Shaping an antibody interface against cystatin A

This site on cystatin A posed a mixed chemical problem: a helix rich in glutamates lay beside a strand offering nonpolar side chains and backbone hydrogen bonds. An antibody Fv had to cover both while compensating the polar groups it took away from water.

Target sequence: MIPGGLTDAKPATPEIQEMVNKFKTQLEEETNENYEEFEAVEYKTQVVAGINYYVKVRVGEDRYIHMKIFKPLPGQNQDLVLSGYQIDKSKNDELIGFQ

Starting Fv: VH: EVQLVESGGGLVQPGGSLRLSCAASGFNFDKADMNWVRQAPGKGLEWVGEIRPKAYGYTTHYAESVKGRFTISRDDSKNSLYLQMNSLKTEDTAVYYCARISRFIAVQRTIPPPSGPWGQGTTVTVSS VL: DIVMTQTPLSLSVTPGQPASISCKSSQSLLFYEGSSYLNWVLQKPGQSPQRLIYEASNRDSGVPDRFSGSGSGTDFTLKISRVEAEDVGVYYCMQTKGNITFGQGTKLEIK

Modelled complex:
């Protein structure tokens, strides 16, 4: 759990949707799923040595995944990192820190 | 049940050709990195090559020892992986395994990356 | 290609005693924050290979806790705290950062 430092939840943007889409295939392989829906609905950020994005992604009726994606500081390797994810979430499950 | 089954091995003369097949079941084959790995008699494991899933453009990579002679392909509609081997040499004599080997990595995982399966292997013998 | 160097290449162990296998890579296998593109694979006699350890230090499901992996970057170790008869086989380190390469293998035998 990482208390404090998370913003309030914000509606997902097209940029956030593009971000989660980069990891869709990895999640499908790891969970043995084929996600016909993969819609980012909201996110929170946390400033670290970069930015952690905690994104709520809808994958079905009352089926959600929380994703933690790390965006490194500019000027180094700019590749996003999937830091973790939690499956079997519901619509009202709050985005919270992973640990 | 997660399974990979190789077929198509046999005896072939140097300079000949052979096509191996691998049938997959029980996992999302179309999302997986698929690989051929071989093992010469009494020797260690040697990676032959890979083909990436559709999301990564079906890109292939090969070990230098087989580049230009071997071609990996896949048919996701049939859950099948193939190895076309041309200009075979005696050094290509080995058991050939198909394998799911994940290239995906994360800092902190909640589910282990997929481990295998590896097939039981099919034997290719190249001799005069 | 990334060269993987294993030592020893052969290991003969009394049951119940520990075993240790070293693997060194010619290039860093580091991803981020300690995660490394390093796996340990066991091939038991007459069987296909199977993964034991992923990302240098994580045991796969069903792998006994007497197996542990450690290391980061270029230097990696697989330890078996108490060798049992079922542990016989050939152990390989395998990297997935570049074109996949294996160490030469370490044959573990019971003496």
């Amino acid at each position: 759990m990482i208390p404090g430092g998370l913003t309030d939840a914000k509606p997902a943007t097209p940029e956030i949707q593009e971000m989660v889409n980069k990891f869709k295939t990895q999640l499908e392989e790891e969970t043995n799923e084929n996600y016909e829906e993969f819609e980012a609905v909201e996110y929170k950020t946390q400033v670290v040595a970069g930015i952690n994005y905690y994104v709520k992604v809808r994958v079905g009726e009352d089926r959600y995944i929380h994703m933690k994606i790390f965006k490194p500081l500019p000027g180094q390797n700019q590749d996003l990192v999937l830091s973790g994810y939690q499956i079997d979430k519901s619509k009202n499950d709050e985005l919270i820190g992973f640990q | 049940e997660v399974q990979l089954v190789e077929s198509g091995g046999g005896l072939v003369q140097p300079g000949g050709s052979l096509r191996l097949s691998c049938a997959a079941s029980g996992f999302n084959f179309d999302k997986a990195d698929m690989n051929w790995v071989r093992q010469a008699p009494g020797k260690g494991l040697e990676w032959v090559g890979e083909i990436r899933p559709k999301a990564y453009g079906y890109t292939t990579h090969y070990a230098e020892s087989v580049k230009g002679r071997f071609t990996i392909s896949r048919d996701d509609s049939k859950n099948s992986l193939y190895l076309q081997m041309n200009s075979l040499k005696t050094e290509d004599t080995a058991v050939y395994y198909c394998a799911r080997i994940s290239r995906f990595i994360a800092v902190q995982r909640t589910i282990p990356p997929p481990s295998g399966p590896w097939g039981q292997g099919t034997t290719v013998t190249v001799s005069s | 290609d990334i060269v993987m160097t294993q030592t020893p290449l052969s290991l003969s162990v009394t049951p119940g005693q520990p075993a240790s296998i070293s693997c060194k890579s010619s290039q860093s296998l580091l991803f981020y924050e300690g995660s490394s593109y390093l796996n340990w694979v066991l091939q038991k006699p007459g069987q296909s290979p199977q993964r034991l350890i992923y990302e240098a230090s994580n045991r796969d499901s069903g792998v006994p806790d007497r197996f542990s992996g450690s290391g980061s970057g270029t230097d990696f170790t697989l330890k078996i705290s108490r060798v049992e008869a079922e542990d016989v086989g050939v152990y390989y380190c395998m990297q997935t950062k570049g074109n996949i390469t294996f160490g030469q293998g370490t044959k573990l035998e019971i003496k």

All structures and binding effects were computed, not measured, and may be mistaken. Binder residues carry HC (heavy chain) or LC (light chain), and unprefixed residues belong to the target. Numbering is sequential along each chain.

1. HC Q108S changed a CDR-H3 glutamine whose backbone paired with that of target S83. The change did not appreciably alter predicted affinity, so the start remained the running best. Serine hydrogen-bonded to the Y85 and Q99 backbones and lay against F98 and Q99, suggesting an even trade of contacts.

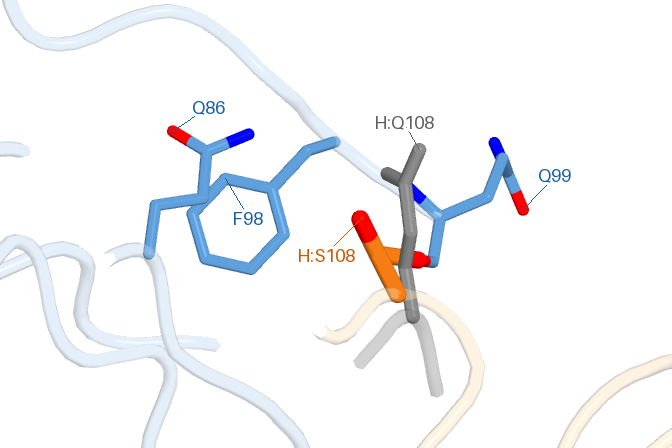
HC Q108S is shown near Q86, F98 and Q99, with the old side chain gray (overlaid on the new pose), the new one orange and target residues blue. Here and below, any dashes link polar atoms that lie close in one sampled model; the text counts only contacts that most of the models share.

2. HC F104Y added a hydroxyl to a CDR-H3 ring resting on Q26 and E29 of the target helix. Predicted affinity was conserved, and the mutation was set aside. Tyrosine only grazed Q26 and E30; the contacts did not explain why looser packing cost so little.

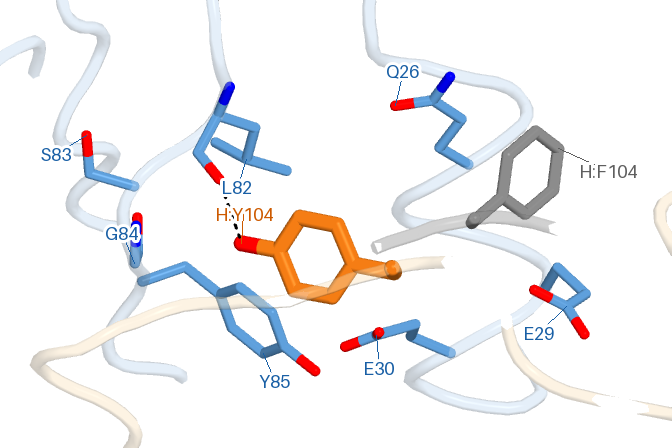
HC F104Y is shown with Q26, E29, E30 and L82 to Y85.

3. HC K31H replaced a CDR-H1 lysine that lay against target E28 and E29 and formed a salt bridge with E28. The substitution reduced predicted affinity, so lysine stayed. The mutant could not be placed reliably, but histidine, shorter and mostly uncharged, probably could not sustain the bridge.

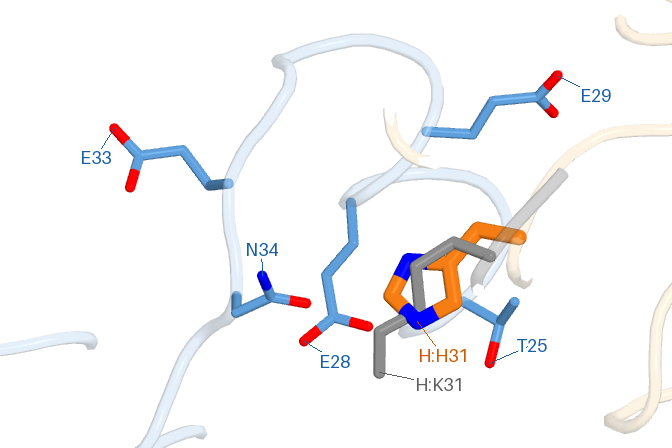
HC K31H is shown with T25, E28 and E29.

4. HC N28L replaced a CDR-H1 asparagine that hydrogen-bonded to the backbone of target E28 and E33 and contacted N32. Carrying it, the binder formed a stronger predicted interaction and became the running best. Leucine packed against N32 and E33, while HC I111 gained contact with T31. Nonpolar packing apparently outweighed hydrogen bonds for which water could compete.

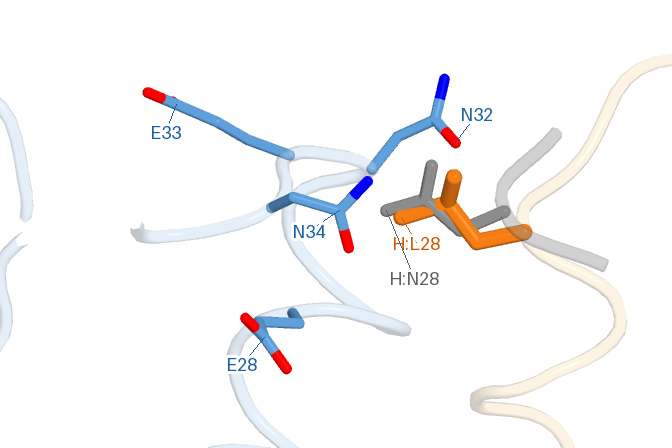
HC N28L is shown with E28, N32, E33 and N34.

5. HC I111H exchanged a CDR-H3 isoleucine touching target E30, T31 and Y85. It left the modelled interaction about as strong and was not kept. Histidine leaned on I87 instead, perhaps offsetting the lost packing.

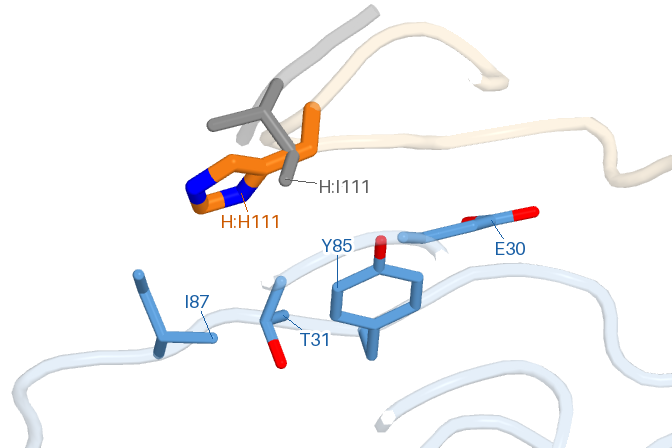
HC I111H is shown with E30, T31, Y85 and I87.

6. HC K31G and HC A32L came together in CDR-H1. The lysine had bridged to target E28 and touched T25 and E29, and the alanine had touched E29. The pair strongly disfavored predicted binding and was dropped. No dependable pose emerged. Lost charge, a looser backbone or crowding by leucine could each have contributed.

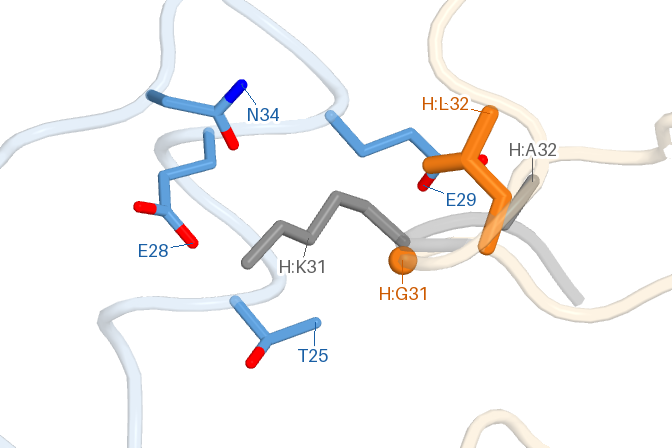
HC K31G and HC A32L are overlaid on the earlier pose near T25, E28 and E29.

7. HC L28R and HC K31T replaced the leucine on target N32 and E33 and the lysine paired with E28. Together they greatly decreased predicted affinity, and neither was kept. The pose was uncertain. A positive charge nearby apparently could not make up for both side chains, though their separate costs remained unknown.

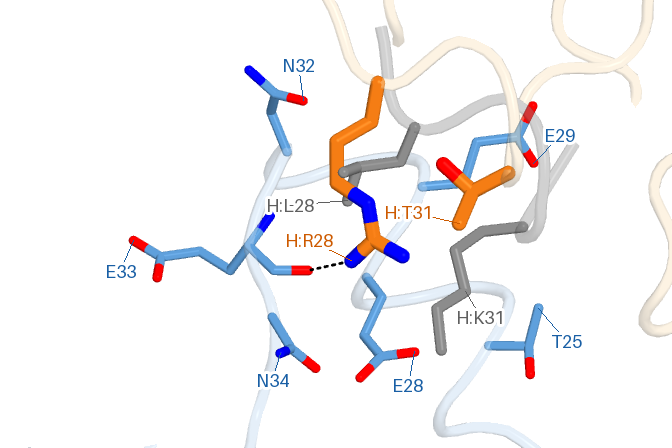
HC L28R and HC K31T are shown with E28, E29, N32 and E33.

8. HC I111G removed the side chain lying on target E30, T31 and Y85. Computed affinity was conserved, and the running best stood. Glycine made no lasting contact, while HC R109 settled against Y85. As with histidine, the result suggested that isoleucine's packing was dispensable.

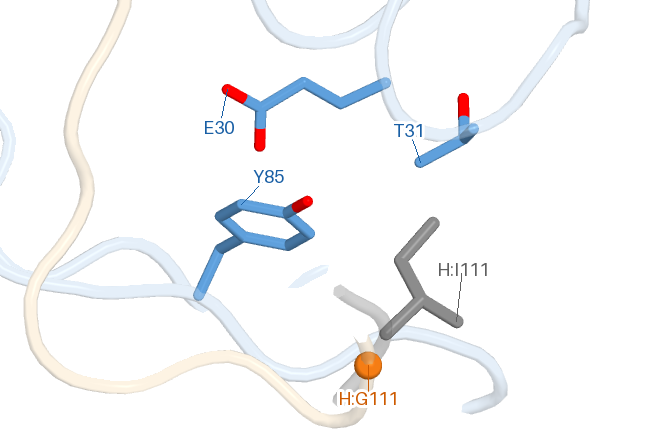
HC I111G is shown with E30, T31 and Y85.

9. HC S102P altered a CDR-H3 serine that only brushed target E29 and E30. The substitution was neutral for predicted affinity and was not retained. Proline had no persistent partner, and HC D33 came near the like-charged E29. The serine probably had little to lose in this pose.

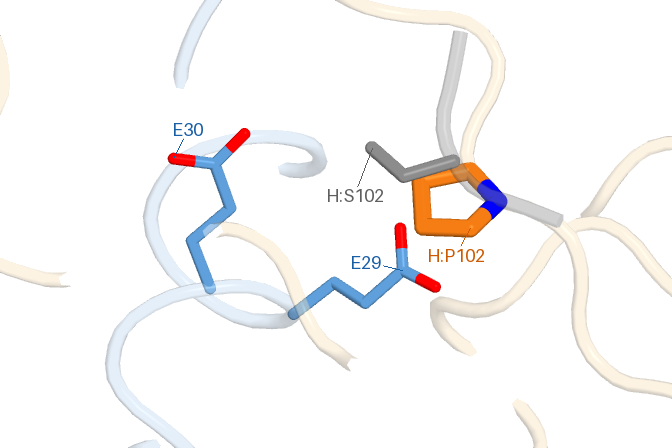
HC S102P is shown with E29 and E30.

10. HC I105V and HC Q108H were combined in CDR-H3. In the running best, the isoleucine skimmed target L82, while the glutamine touched F98 and Q99 and bonded to the F98 backbone. The mutant formed a stronger predicted interaction, and both mutations were carried forward. Valine still only skimmed L82. Histidine hydrogen-bonded to K68, packed against K68, S83 and F98, and paired its backbone with those of S83 and Y85. Better strand pairing was a plausible cause, but neither mutation was tested alone.

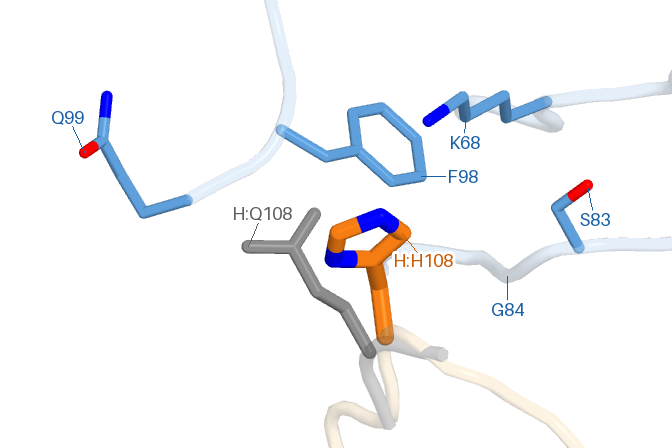
HC Q108H is shown with K68, S83, F98 and Q99.

11. HC R109N replaced the CDR-H3 arginine salt-bridged to target E30. It weakened the predicted interaction, so arginine stayed. Asparagine bonded to the Q99 backbone, while HC V107 and HC H108 lost their backbone bonds to S83 and the histidine lost its bond to K68. A new bridge from HC R100 to E29 seemingly could not compensate.

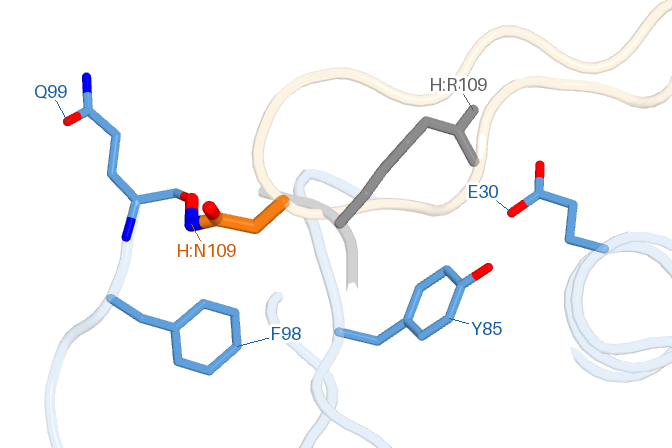
HC R109N is shown with E30, Y85, F98 and Q99.

12. LC F31Y added a hydroxyl to a CDR-L1 ring sitting on target V81. It strongly favored predicted binding and joined the running best. Tyrosine kept the V81 packing and hydrogen-bonded to the L82 backbone, likely anchoring the loop to the strand. Elsewhere, HC S102 bonded to E29 and HC F104 met T25 and E29, although HC H108 lost its K68 bond and F98 packing.

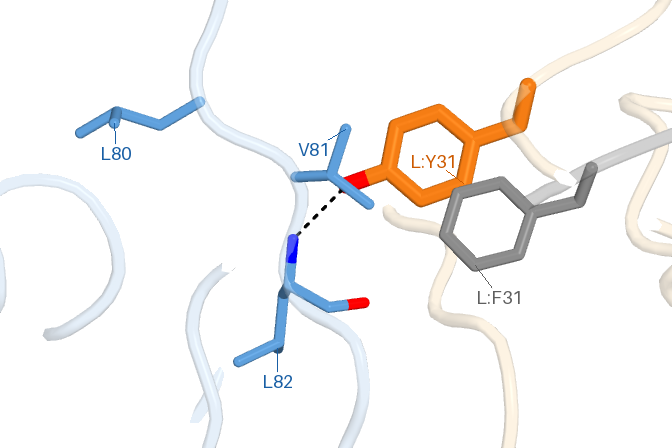
LC F31Y is shown with L80, V81 and L82.

13. HC L28T replaced the leucine lying against target N32 and E33. The change sharply decreased predicted affinity and was discarded. Threonine touched N32 and bonded to it through its own backbone, but missed E33. Like asparagine, it probably offered too little nonpolar surface.

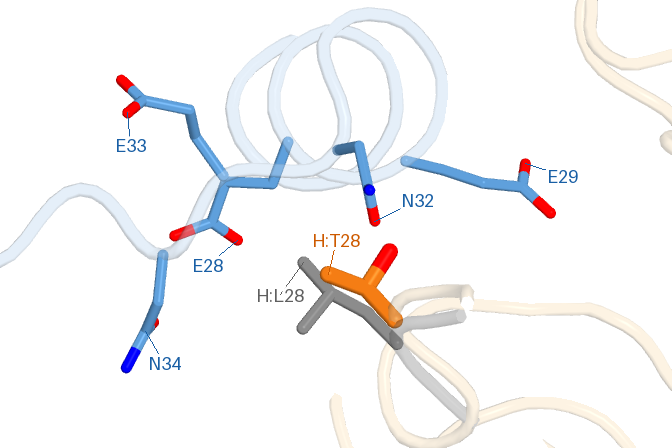
HC L28T is shown with E28, N32, E33 and N34.

14. HC S115K changed a CDR-H3 serine with no stable target contact. Predicted affinity was conserved, and serine stayed. Lysine found no partner either, so its charge was probably too remote to matter.

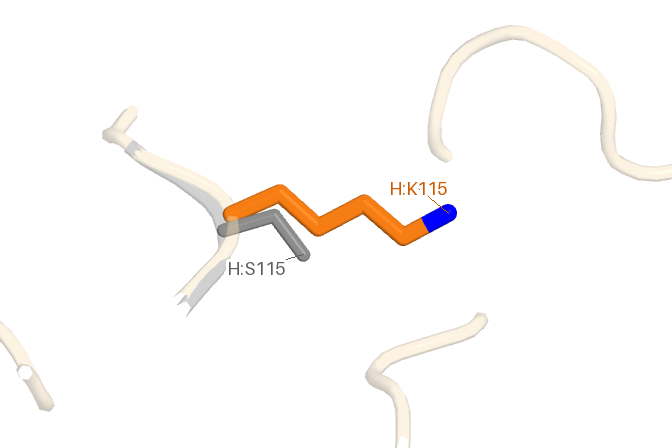
HC S115K is shown with no target residue near enough to draw.

15. HC D33K and HC I111L changed a CDR-H1 aspartate that grazed target E29 and the isoleucine now resting on Y85 and I87. The substitutions greatly reduced predicted affinity and were rejected. Lysine still scarcely reached E29, and leucine moved to T31. HC S102 lost its E29 bond, and HC F104 shifted from T25 and E29 to E30 and L82. Earlier tolerance at HC 111 cast suspicion on the charge reversal, but no mutant isolated it.

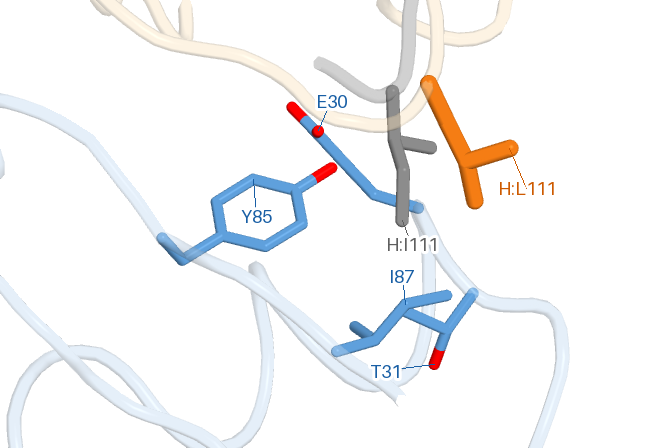
HC I111L is shown with E30, T31, Y85 and I87.

The best design overall was mutant 12, which carried HC N28L, HC I105V, HC Q108H and LC F31Y and was predicted to bind far better than the start.

Final Fv: VH: EVQLVESGGGLVQPGGSLRLSCAASGFLFDKADMNWVRQAPGKGLEWVGEIRPKAYGYTTHYAESVKGRFTISRDDSKNSLYLQMNSLKTEDTAVYYCARISRFVAVHRTIPPPSGPWGQGTTVTVSS VL: DIVMTQTPLSLSVTPGQPASISCKSSQSLLYYEGSSYLNWVLQKPGQSPQRLIYEASNRDSGVPDRFSGSGSGTDFTLKISRVEAEDVGVYYCMQTKGNITFGQGTKLEIK

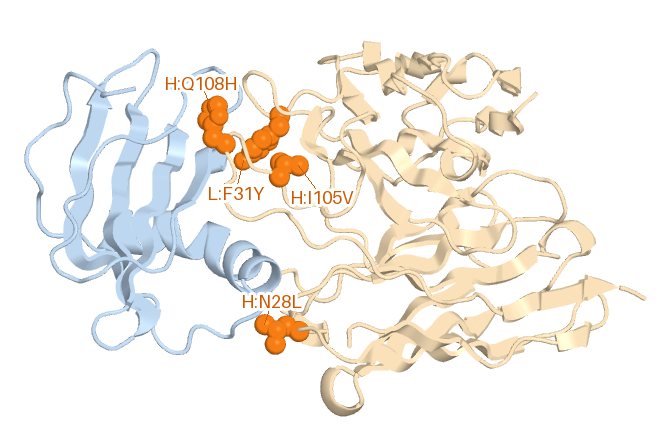
The final complex is shown with cystatin A pale blue, the Fv pale orange and the mutated side chains as orange spheres.

Against the target's acidic helix, the predictions favored long, positive side chains: HC K31 for E28 and HC R109 for E30. At the adjoining N32 and E33, they preferred nonpolar HC L28 to asparagine or threonine. Along the strand, they favored LC Y31, with a ring for V81 and a hydroxyl for the L82 backbone, and the combination of HC V105 and HC H108 in a loop paired with the S83 backbone. HC 111 tolerated both histidine and glycine. The predictions argued against giving up either salt bridge, putting a small polar residue at HC 28, or adding positive charge merely because the site was acidic.